# Changing a nanobody at the surface of a LytTR family domain

The surface this nanobody covers combines a loop at the start of the target chain with a nearby helical region, where hydrophobic side chains lie among polar and charged ones. The target is a LytTR family transcriptional regulator DNA-binding domain-containing protein from Thomasclavelia cocleata. All structures and binding effects described here are computed, and none has been measured.

Target sequence: SVLRNTIIKFNSIIYIEAKLHKVKIVTTDTTYTYSSSFKNFKNLINSFEFIQIQRSYVINMKHINSVETNKLILSNGLDLNIGNKFKDDFFSQYIKYINKEF

Starting nanobody: QVQLVESGGGSVQAGGSLRLSCAASGYTDGISSMGWFRQAPGKEREGVAALLVIFDKPYYADSVKGRFTVSLDNAKNTVYLQMNSLKPEDTALYYCAADTDDDGTFLGPGGYDYWGQGTQVTVSA

The two are predicted to dock like this:
């Protein structure tokens, strides 16, 4: 046997979408779908690499290819808007992230 | 019943290295987290390192960062603790712990329901 049937490499995670009682973990290889009761979800999103940009979207800053005032492009080519409520926190944390832990 | 077996403890001089192993068996739905804890005589048990297994994500106490590395061998049902640059203050009985409930507590002992018997690590000056 194995410790766990599925291992999702942390650095392969591009973003997490939480909608309609489901949590989707989108990686460079595939998408994993879990119910919203997936308890490890909060441990993942509380990691310093991850930041919320919309109500339903938490992204891995390692996978940001470009950032503009109102949007960003992820390593898989996805173009996402940065919600107005999330902009101040996003840019504050992103600057810390690219400068590697002020 | 989940069983955890630690191995790899021993005596080394300061600056030396040891690798601890924790092999798990008897689980049905997989292991969520594995933690390494230690207890020196007269001290409380403290979290050293932990692994959130599904994401292969490690967590470390500040006192061991840069010196200790936790790693996963999923095929062997085993988590390792590589301990480098050992110091006399690392001397302790080291325990492996496991959580099967997807409620990570990482370096806190309260969320782990299953514990090994411990392996002694002694670091001489």
């Amino acid at each position: 046997s194995v410790l766990r049937n599925t291992i999702i490499k942390f650095n392969s995670i591009i973003y997490i979408e939480a909608k309609l009682h489901k949590v989707k973990i989108v990686t460079t290889d595939t998408t994993y779908t879990y119910s919203s009761s997936f308890k490890n979800f909060k441990n993942l999103i509380n990691s310093f690499e991850f930041i919320q940009i919309q109500r339903s979207y938490v992204i891995n800053m390692k996978h940001i290819n470009s950032v503009e005032t109102n949007k960003l492009i992820l390593s898989n080519g996805l173009d996402l808007n940065i919600g107005n409520k999330f902009k101040d926190d996003f840019f504050s944390q992103y600057i810390k992230y690219i400068n590697k832990e002020f | 019943q989940v069983q955890l077996v630690e191995s790899g403890g021993g005596s080394v001089q300061a600056g030396g290295s040891l690798r601890l192993s924790c092999a798990a068996s008897g689980y049905t739905d997989g292991i969520s987290s594995m933690g390494w804890f230690r207890q020196a005589p007269g001290k409380e048990r403290e979290g050293v390192a932990a692994l959130l297994v599904i994401f292969d994500k490690p967590y470390y106490a500040d006192s061991v960062k840069g010196r200790f590395t936790v790693s996963l061998d999923n095929a062997k049902n085993t988590v390792y603790l590589q301990m480098n640059s050992l110091k006399p203050e690392d001397t302790a009985l080291y325990y492996c712990a496991a959580d099967t409930d997807d409620d990570g507590t990482f370096l806190g002992p309260g969320g782990y329901d299953y514990w090994g018997q411990g392996t002694q690590v002694t670091v001489s000056a």

Numbering runs sequentially along each chain and follows no antibody scheme. Every change is in the nanobody, and each mutant is compared with its parent, the best design so far.

## Leu52→His/Ile54→Lys/Lys57→Arg/Asp102→Asn

In CDR2, Leu52 grazes target Asn40 and Asn43, while Ile54 packs against target Arg4, Ile8 and Phe38 and shares a backbone hydrogen bond with Ile8. Lys57 meets target Phe10 and Glu49, and Asp102 in CDR3 pairs with target Arg4 and hydrogen-bonds to Asn40.

The mutant ranks far worse, with no reliable pose. Adding a positive charge near target Arg4 while removing its salt-bridge partner may be costly.

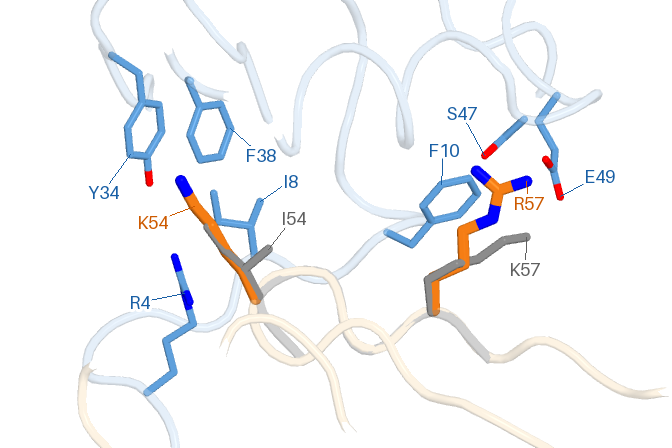
Ile54→Lys/Lys57→Arg laid onto the parent's pose near target Arg4, Ile8, Phe10 and Glu49, with old side chains gray, new ones orange and target residues blue. Each close-up shows one of several predicted models, with close polar atoms joined by dashes; only those that persist from model to model count as bonds in the text.

## Tyr27→Ile/Ile54→Arg/Phe55→Leu/Tyr59→Phe

Tyr27 in CDR1 rests on target Val2 and Leu3 and hydrogen-bonds to the Val2 backbone. Beside Ile54, Phe55 sits among target Ile8, Ile13, Ile25, Phe38, Asn40 and Leu44. Tyr59 only brushes target Asn43 and Ser47.

Predicted binding is greatly reduced, and the placement becomes uncertain. A charge at 54 and a smaller side chain at 55 could both weaken hydrophobic packing.

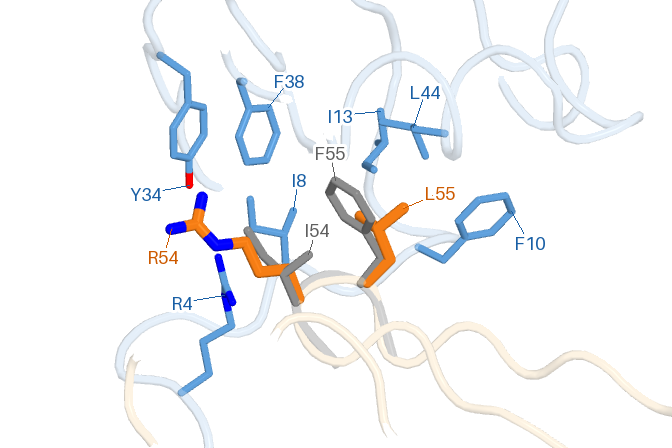
Phe55→Leu/Ile54→Arg laid onto the parent's pose near target Arg4, Ile8, Ile13 and Phe38.

## Tyr27→Trp/Tyr59→Phe

Both tyrosines, one against target Val2 and Leu3 and the other at the rim, exchange their rings for ones without a hydroxyl.

This is predicted to be very harmful. No dependable pose emerges, though the bulkier tryptophan may fit poorly against the target's first residues.

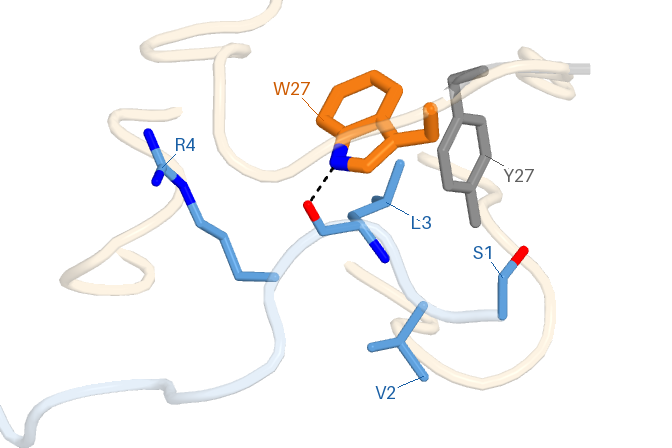
Tyr27→Trp beside target Ser1, Val2, Leu3 and Arg4.

## Ile31→Met/Asp56→Gly/Asp102→Asn/Asp103→Ile

Ile31 packs on target Leu3, and its backbone hydrogen-bonds to Leu3 and Arg4. Asp56 skims target Ile7. Asp102 and Asp103 form salt bridges with target Arg4 and Lys39, respectively.

The changes are predicted to diminish binding sharply, leaving the pose unresolved. Neither replacement in CDR3 can form a salt bridge, which is one plausible cause.

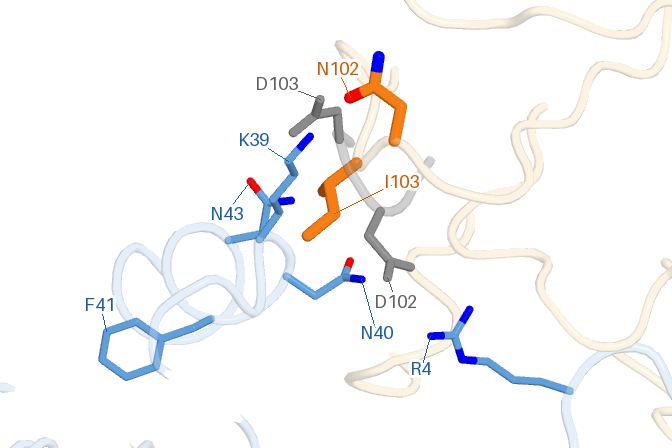
Asp103→Ile/Asp102→Asn laid onto the parent's pose near target Arg4, Lys39 and Asn40.

## Asp102→Tyr/Asp103→Leu

Here only the two aspartates facing target Arg4 and Lys39 change.

The mutant ranks worse. Tyr102 packs against target Ser36 and Phe41, while Leu103 hardly reaches Asn40. Elsewhere, Phe55 gains target Phe10 and Ile54 loses target Phe38. The new packing apparently fails to repay the lost charge pairs.

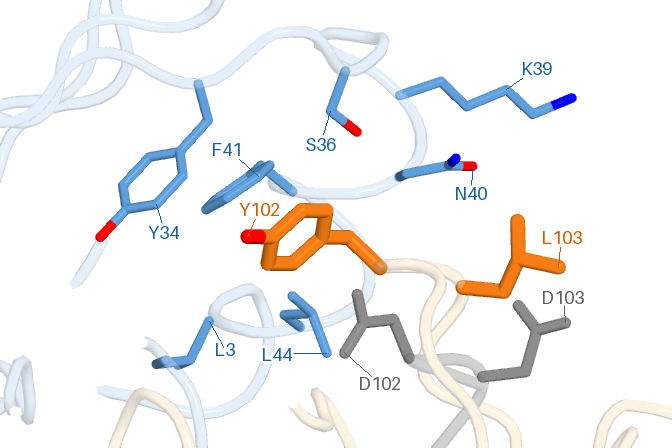
Asp102→Tyr/Asp103→Leu with target Ser36, Lys39, Asn40 and Phe41.

## Gly30→Asp/Leu52→Asp

Gly30 lies at the edge of target Leu3, and Leu52 makes only glancing contact with target Asn40 and Asn43.

Predicted binding drops steeply, and no convincing pose remains. Such faint contacts do not explain the loss, although partly burying a carboxylate could be expensive.

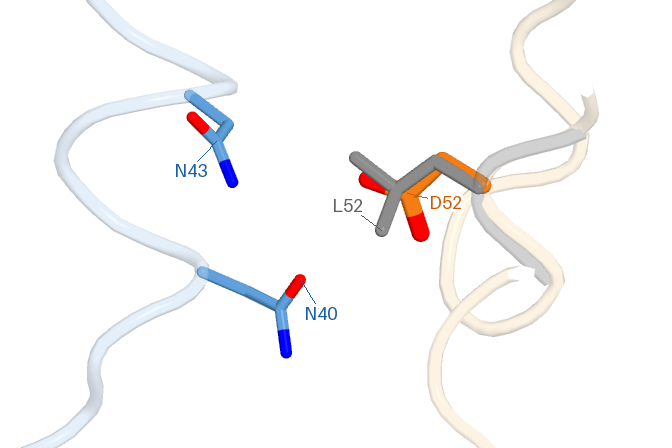
Leu52→Asp laid onto the parent's pose near target Asn40 and Asn43.

## Leu52→Thr/Ile54→Trp

Leu52 contributes little direct contact, whereas Ile54 fits against target Arg4, Ile8 and Phe38.

The pair is predicted to be harmful, and its placement is unreliable. Tryptophan keeps position 54 hydrophobic, but its size may disturb the backbone hydrogen bond to target Ile8.

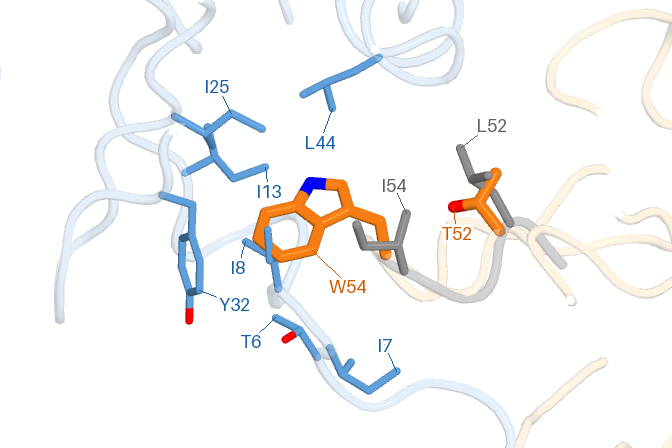
Ile54→Trp/Leu52→Thr laid onto the parent's pose near target Ile8, Ile13, Ile25 and Leu44.

## Tyr27→His/Tyr59→Trp

The ring on target Val2 and Leu3 shrinks, and the ring near target Asn43 and Ser47 grows.

Predicted binding is reduced, without a trustworthy pose. Histidine may cover the hydrophobic pair less well, but Trp59 could equally be responsible.

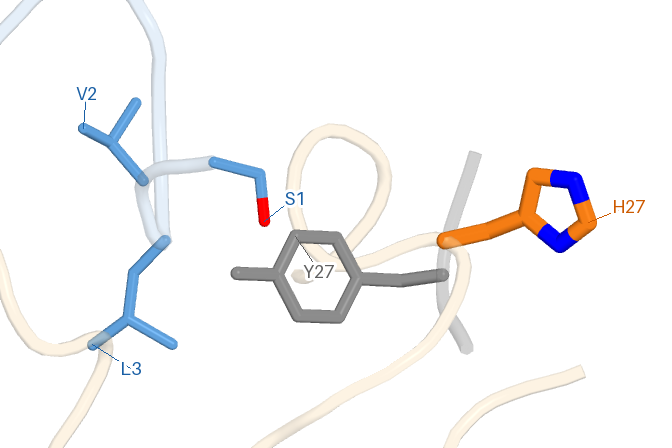
Tyr27→His laid onto the parent's pose near target Ser1, Val2 and Leu3.

## Tyr27→Lys/Asp103→Leu

Tyr27 supplies packing and a hydrogen bond at the start of the target chain, and Asp103 pairs with target Lys39.

The mutant ranks far worse and cannot be placed with confidence. Losing an aromatic contact and a salt bridge probably loosens CDR1 and CDR3 together.

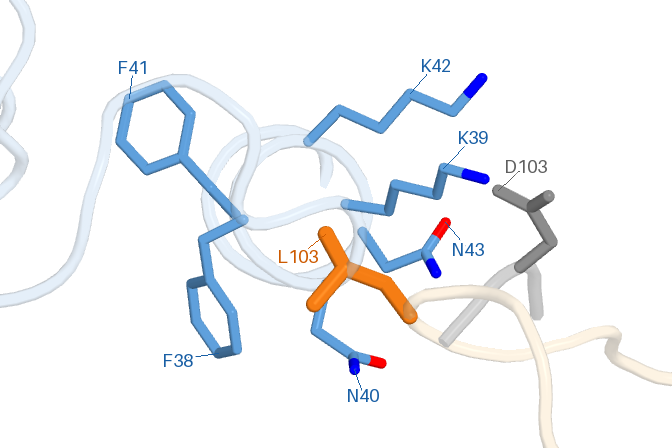
Asp103→Leu laid onto the parent's pose near target Lys39, Asn40 and Asn43.

## Ile54→Phe/Phe106→Asp

Ile54 lies against target Arg4, Ile8 and Phe38, while Phe106 in CDR3 leans on target Asn43.

A large fall in binding is predicted, with no settled pose. The ring at 54 may be the wrong shape, and aspartate at 106 gives up a broad packing surface.

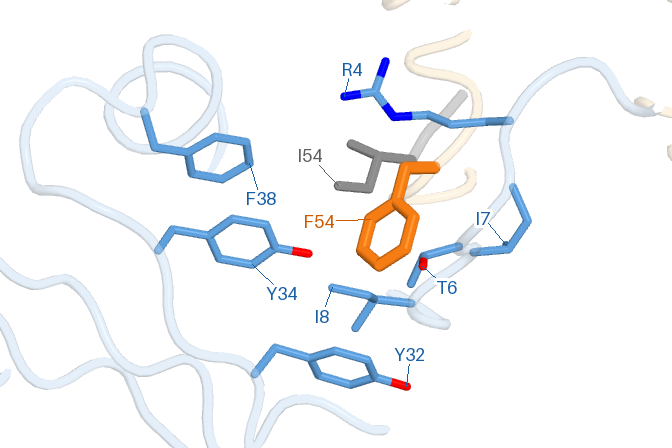
Ile54→Phe laid onto the parent's pose near target Arg4, Ile8, Tyr34 and Phe38.

## Tyr27→Thr/Tyr59→Phe

A short, branched residue replaces the tyrosine on target Val2 and Leu3, and the lightly engaged Tyr59 loses its hydroxyl.

The combination is predicted to be very harmful, and the pose is uncertain. Threonine may be too short, but Phe59 accompanies Ile, Trp and Thr at 27 alike, so it remains a suspect.

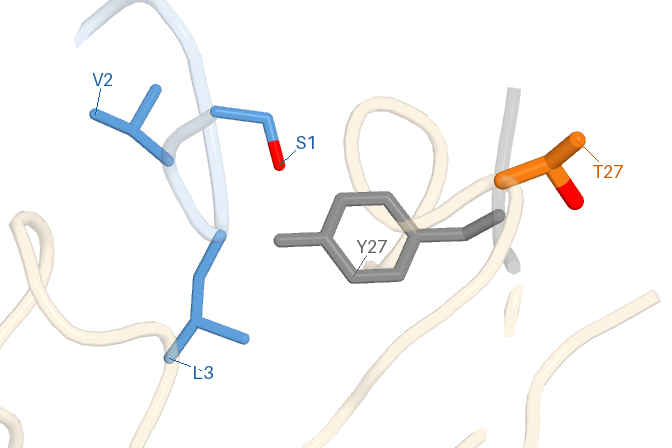
Tyr27→Thr laid onto the parent's pose near target Ser1, Val2 and Leu3.

## Leu52→Asn/Phe55→Tyr/Lys57→Tyr/Tyr59→Asn

All four changes fall in CDR2. Phe55 occupies the target's hydrophobic patch, Lys57 packs on target Phe10 and pairs with Glu49, and Leu52 and Tyr59 are peripheral.

Predicted binding is much reduced, and no firm pose is found. A hydroxyl at 55 might be buried without a partner, while Tyr57 cannot keep the salt bridge.

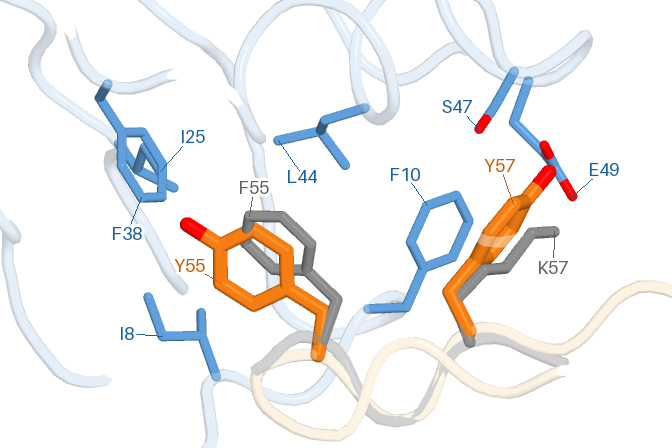
Phe55→Tyr/Lys57→Tyr laid onto the parent's pose near target Ile8, Phe10, Leu44 and Glu49.

## Tyr27→Trp/Ile31→Glu

Both CDR1 residues pack on target Leu3, and both hydrogen-bond to the target's opening loop.

The mutant ranks far worse, with its placement in doubt. Glutamate could in principle pair with target Arg4, but it is probably a poor neighbor for Leu3, and Trp27 may add to the cost.

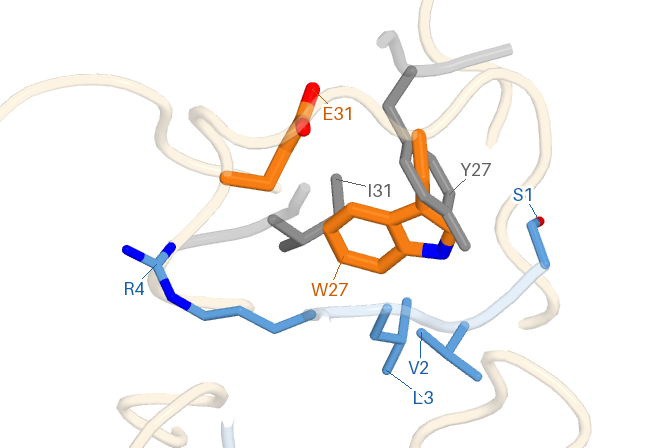
Tyr27→Trp/Ile31→Glu laid onto the parent's pose near target Val2, Leu3 and Arg4.

## Lys57→Arg/Asp101→Thr

Lys57 contacts target Phe10 and Glu49, and Asp101 in CDR3 just reaches target Lys39.

These changes are predicted to boost binding, and this mutant becomes the parent. Arg57 stays on target Phe10 without the salt bridge, and Thr101 makes no lasting contact. Leu52 now packs on target Leu44, and Phe55 gains target Phe10 and Ile45 while leaving Ile25. Ile54 loses target Phe38, and Asp102 loses its hydrogen bond to target Asn40.

The benefit may come from reseating CDR2 on the hydrophobic patch, though neither change can be credited alone. Arg57 also appears in the first mutant, so it does not guarantee a gain.

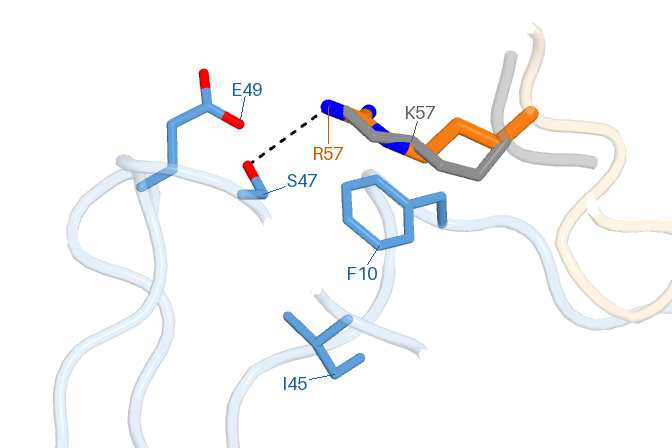
Lys57→Arg with target Phe10, Ile45, Ser47 and Glu49.

## Tyr27→Asn/Leu52→Arg/Phe55→Arg/Arg57→Tyr

Tyr27 still rests on target Val2 and Leu3. Leu52 touches target Leu44, Phe55 meets target Ile8, Phe10, Ile13 and Ile45, and Arg57 lies on Phe10.

Predicted binding falls far below the parent's, with no credible pose. Arginines at 52 and 55 would press charge against nonpolar side chains, a likely penalty.

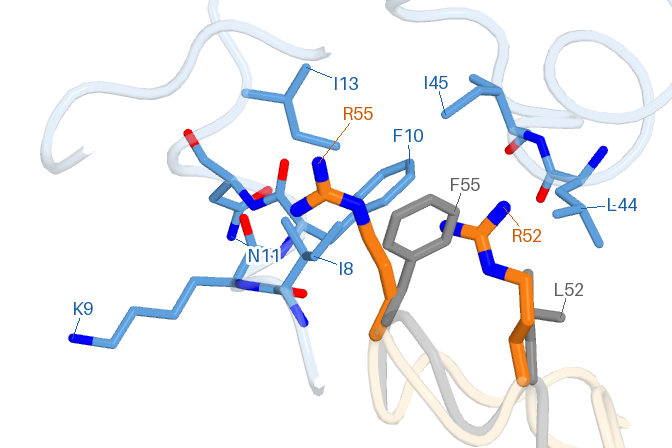
Phe55→Arg/Leu52→Arg laid onto the parent's pose near target Ile8, Phe10, Ile13 and Leu44.

## Ile54→Val/Tyr59→Trp

Ile54 packs on target Arg4 and Ile8 and keeps its backbone bond to Ile8. Tyr59 skirts target Leu44, Ile45 and Asn46.

The mutant ranks far worse and lacks a reliable pose. Valine is only one carbon smaller, so either the fit at 54 is exacting or tryptophan is poorly tolerated at 59.

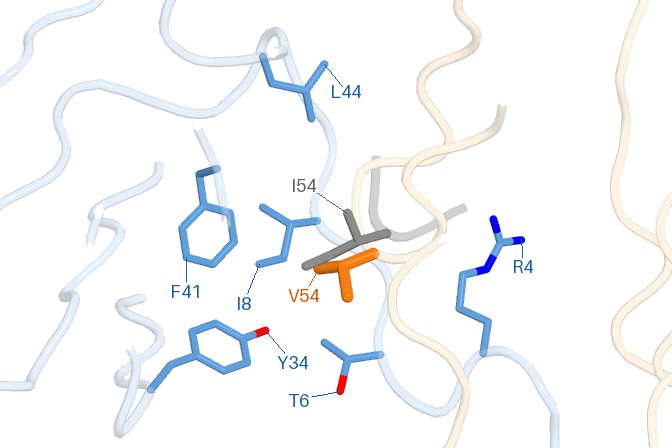
Ile54→Val with target Arg4, Ile8, Tyr34 and Leu44.

## Gly30→Ser/Ser33→Thr/Leu52→Ala/Pro109→Val

Gly30 grazes target Leu3, and Leu52 packs on target Leu44. Ser33 in CDR1 and Pro109 in CDR3 have no persistent target contact.

Predicted binding is greatly improved, and all four changes pass into the new parent. The new side chains touch little: Ser30 brushes target Arg4, Thr33 brushes target Leu44, and Ala52 and Val109 make no stable contact.

The notable shift is elsewhere in CDR1. Tyr27 lets go of target Val2 and Leu3, while Thr28 packs on Leu3 and both Thr28 and Asp29 hydrogen-bond to its backbone. The changes probably act indirectly by reshaping the loops, and their individual shares are unknown.

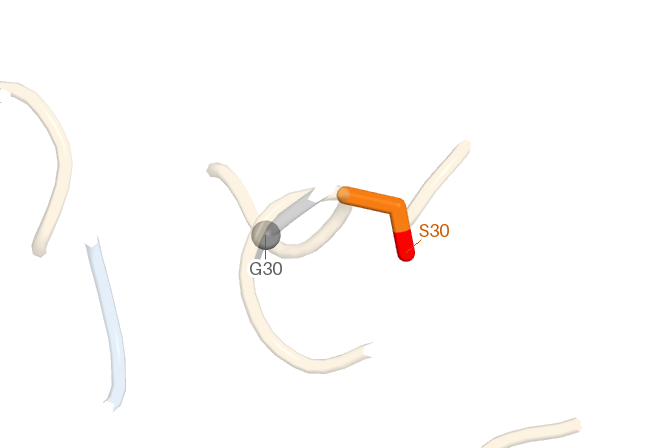
Gly30→Ser with the old binder laid onto the new pose and no target residue close enough to draw.

## Asp103→Glu/Gly104→Asp

In this parent, Asp103 hydrogen-bonds through its backbone to target Asn43, and Gly104 lightly touches target Asn43 and Leu44.

The pair is predicted to be very harmful. Glu103 loses steady contact, and Asp104 presses against target Leu44. Ser32 loses target Leu44, and Asp102 loses its packing and hydrogen bond with target Tyr34. CDR2 gains contacts with target Ile8, Ile25 and Asn46, apparently too little to compensate. A charged side chain in place of glycine may push CDR3 out of position.

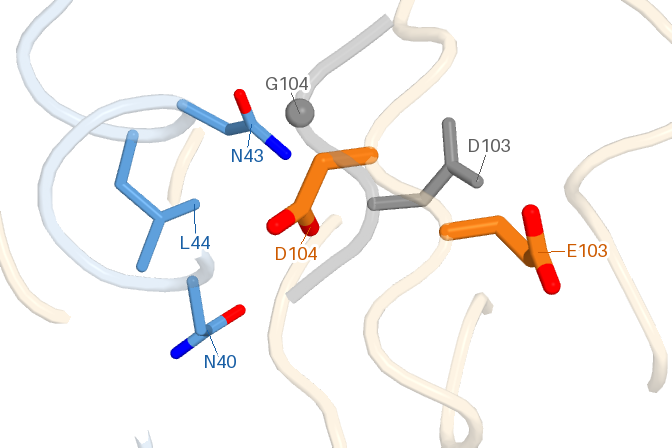
Gly104→Asp/Asp103→Glu with target Asn40, Asn43 and Leu44.

## Ile31→Asp/Arg57→Lys

The backbone of Ile31 hydrogen-bonds to target Arg4, and Arg57 packs on target Phe10.

The mutant ranks far worse and adopts a different pose. Asp31 has no steady partner, and Lys57 only grazes target Asp89, outside the parent's site. Since earlier parents carry lysine at 57, Asp31 is a tempting explanation, but the pair is not separated.

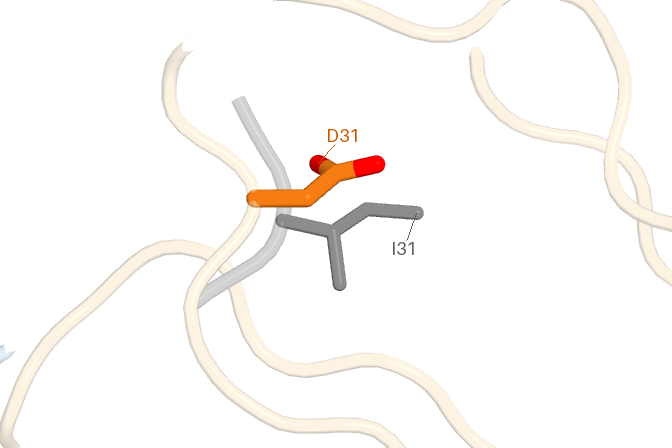
Ile31→Asp with the old binder laid onto the new pose and no target residue close enough to draw.

## What this target wants from a binder

The best design carries Gly30→Ser/Ser33→Thr/Leu52→Ala/Lys57→Arg/Asp101→Thr/Pro109→Val. It ranks far better than the start, and its interface is predicted with confidence.

Final nanobody: QVQLVESGGGSVQAGGSLRLSCAASGYTDSISTMGWFRQAPGKEREGVAALAVIFDRPYYADSVKGRFTVSLDNAKNTVYLQMNSLKPEDTALYYCAADTTDDGTFLGVGGYDYWGQGTQVTVSA

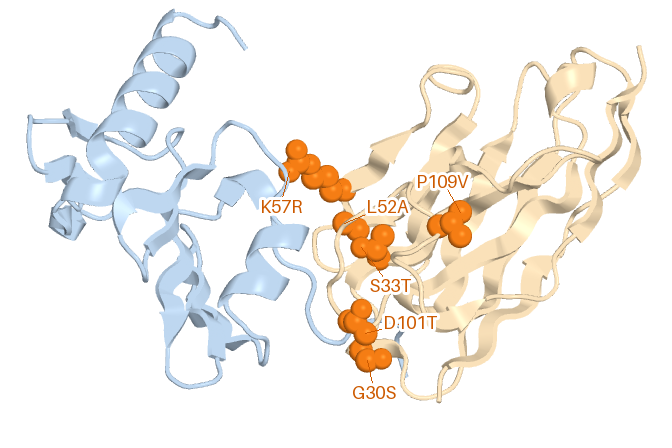
The whole final complex, with the target pale blue, the binder pale orange and side chains that differ from the start as orange spheres.

The predictions favor a binder that holds the target's opening loop through backbone hydrogen bonds. Thr28, Asp29, Ile31 and framework Asn74 bond to the stretch from target Leu3 to Asn5, while Val53, Leu72 and Asn77 pack around Leu3.

They also favor a hydrophobic CDR2 tip. Ile54 packs on target Arg4 and Tyr34 and bonds to the Ile8 backbone. Phe55 sits among target Ile8, Phe10, Ile13, Phe41, Leu44 and Ile45, with the long Arg57 side chain against Phe10. In CDR3, the favored arrangement has Asp102 hydrogen-bonding to target Tyr34 and Ser36, the Asp103 backbone bonding to Asn43, and aromatic Phe106 covering Leu44 and Asn46. Small residues at 52 and 104 appear to suit the space near target Leu44.

The predictions argue against new charges at 31, 52, 54, 55 and 104, and against resizing Ile54 or Phe55. Every mutant that replaces Tyr27 or Tyr59 also ranks worse, although neither is a main contact in the final design. Because each mutant combines changes, these preferences are inferences rather than rules for single positions.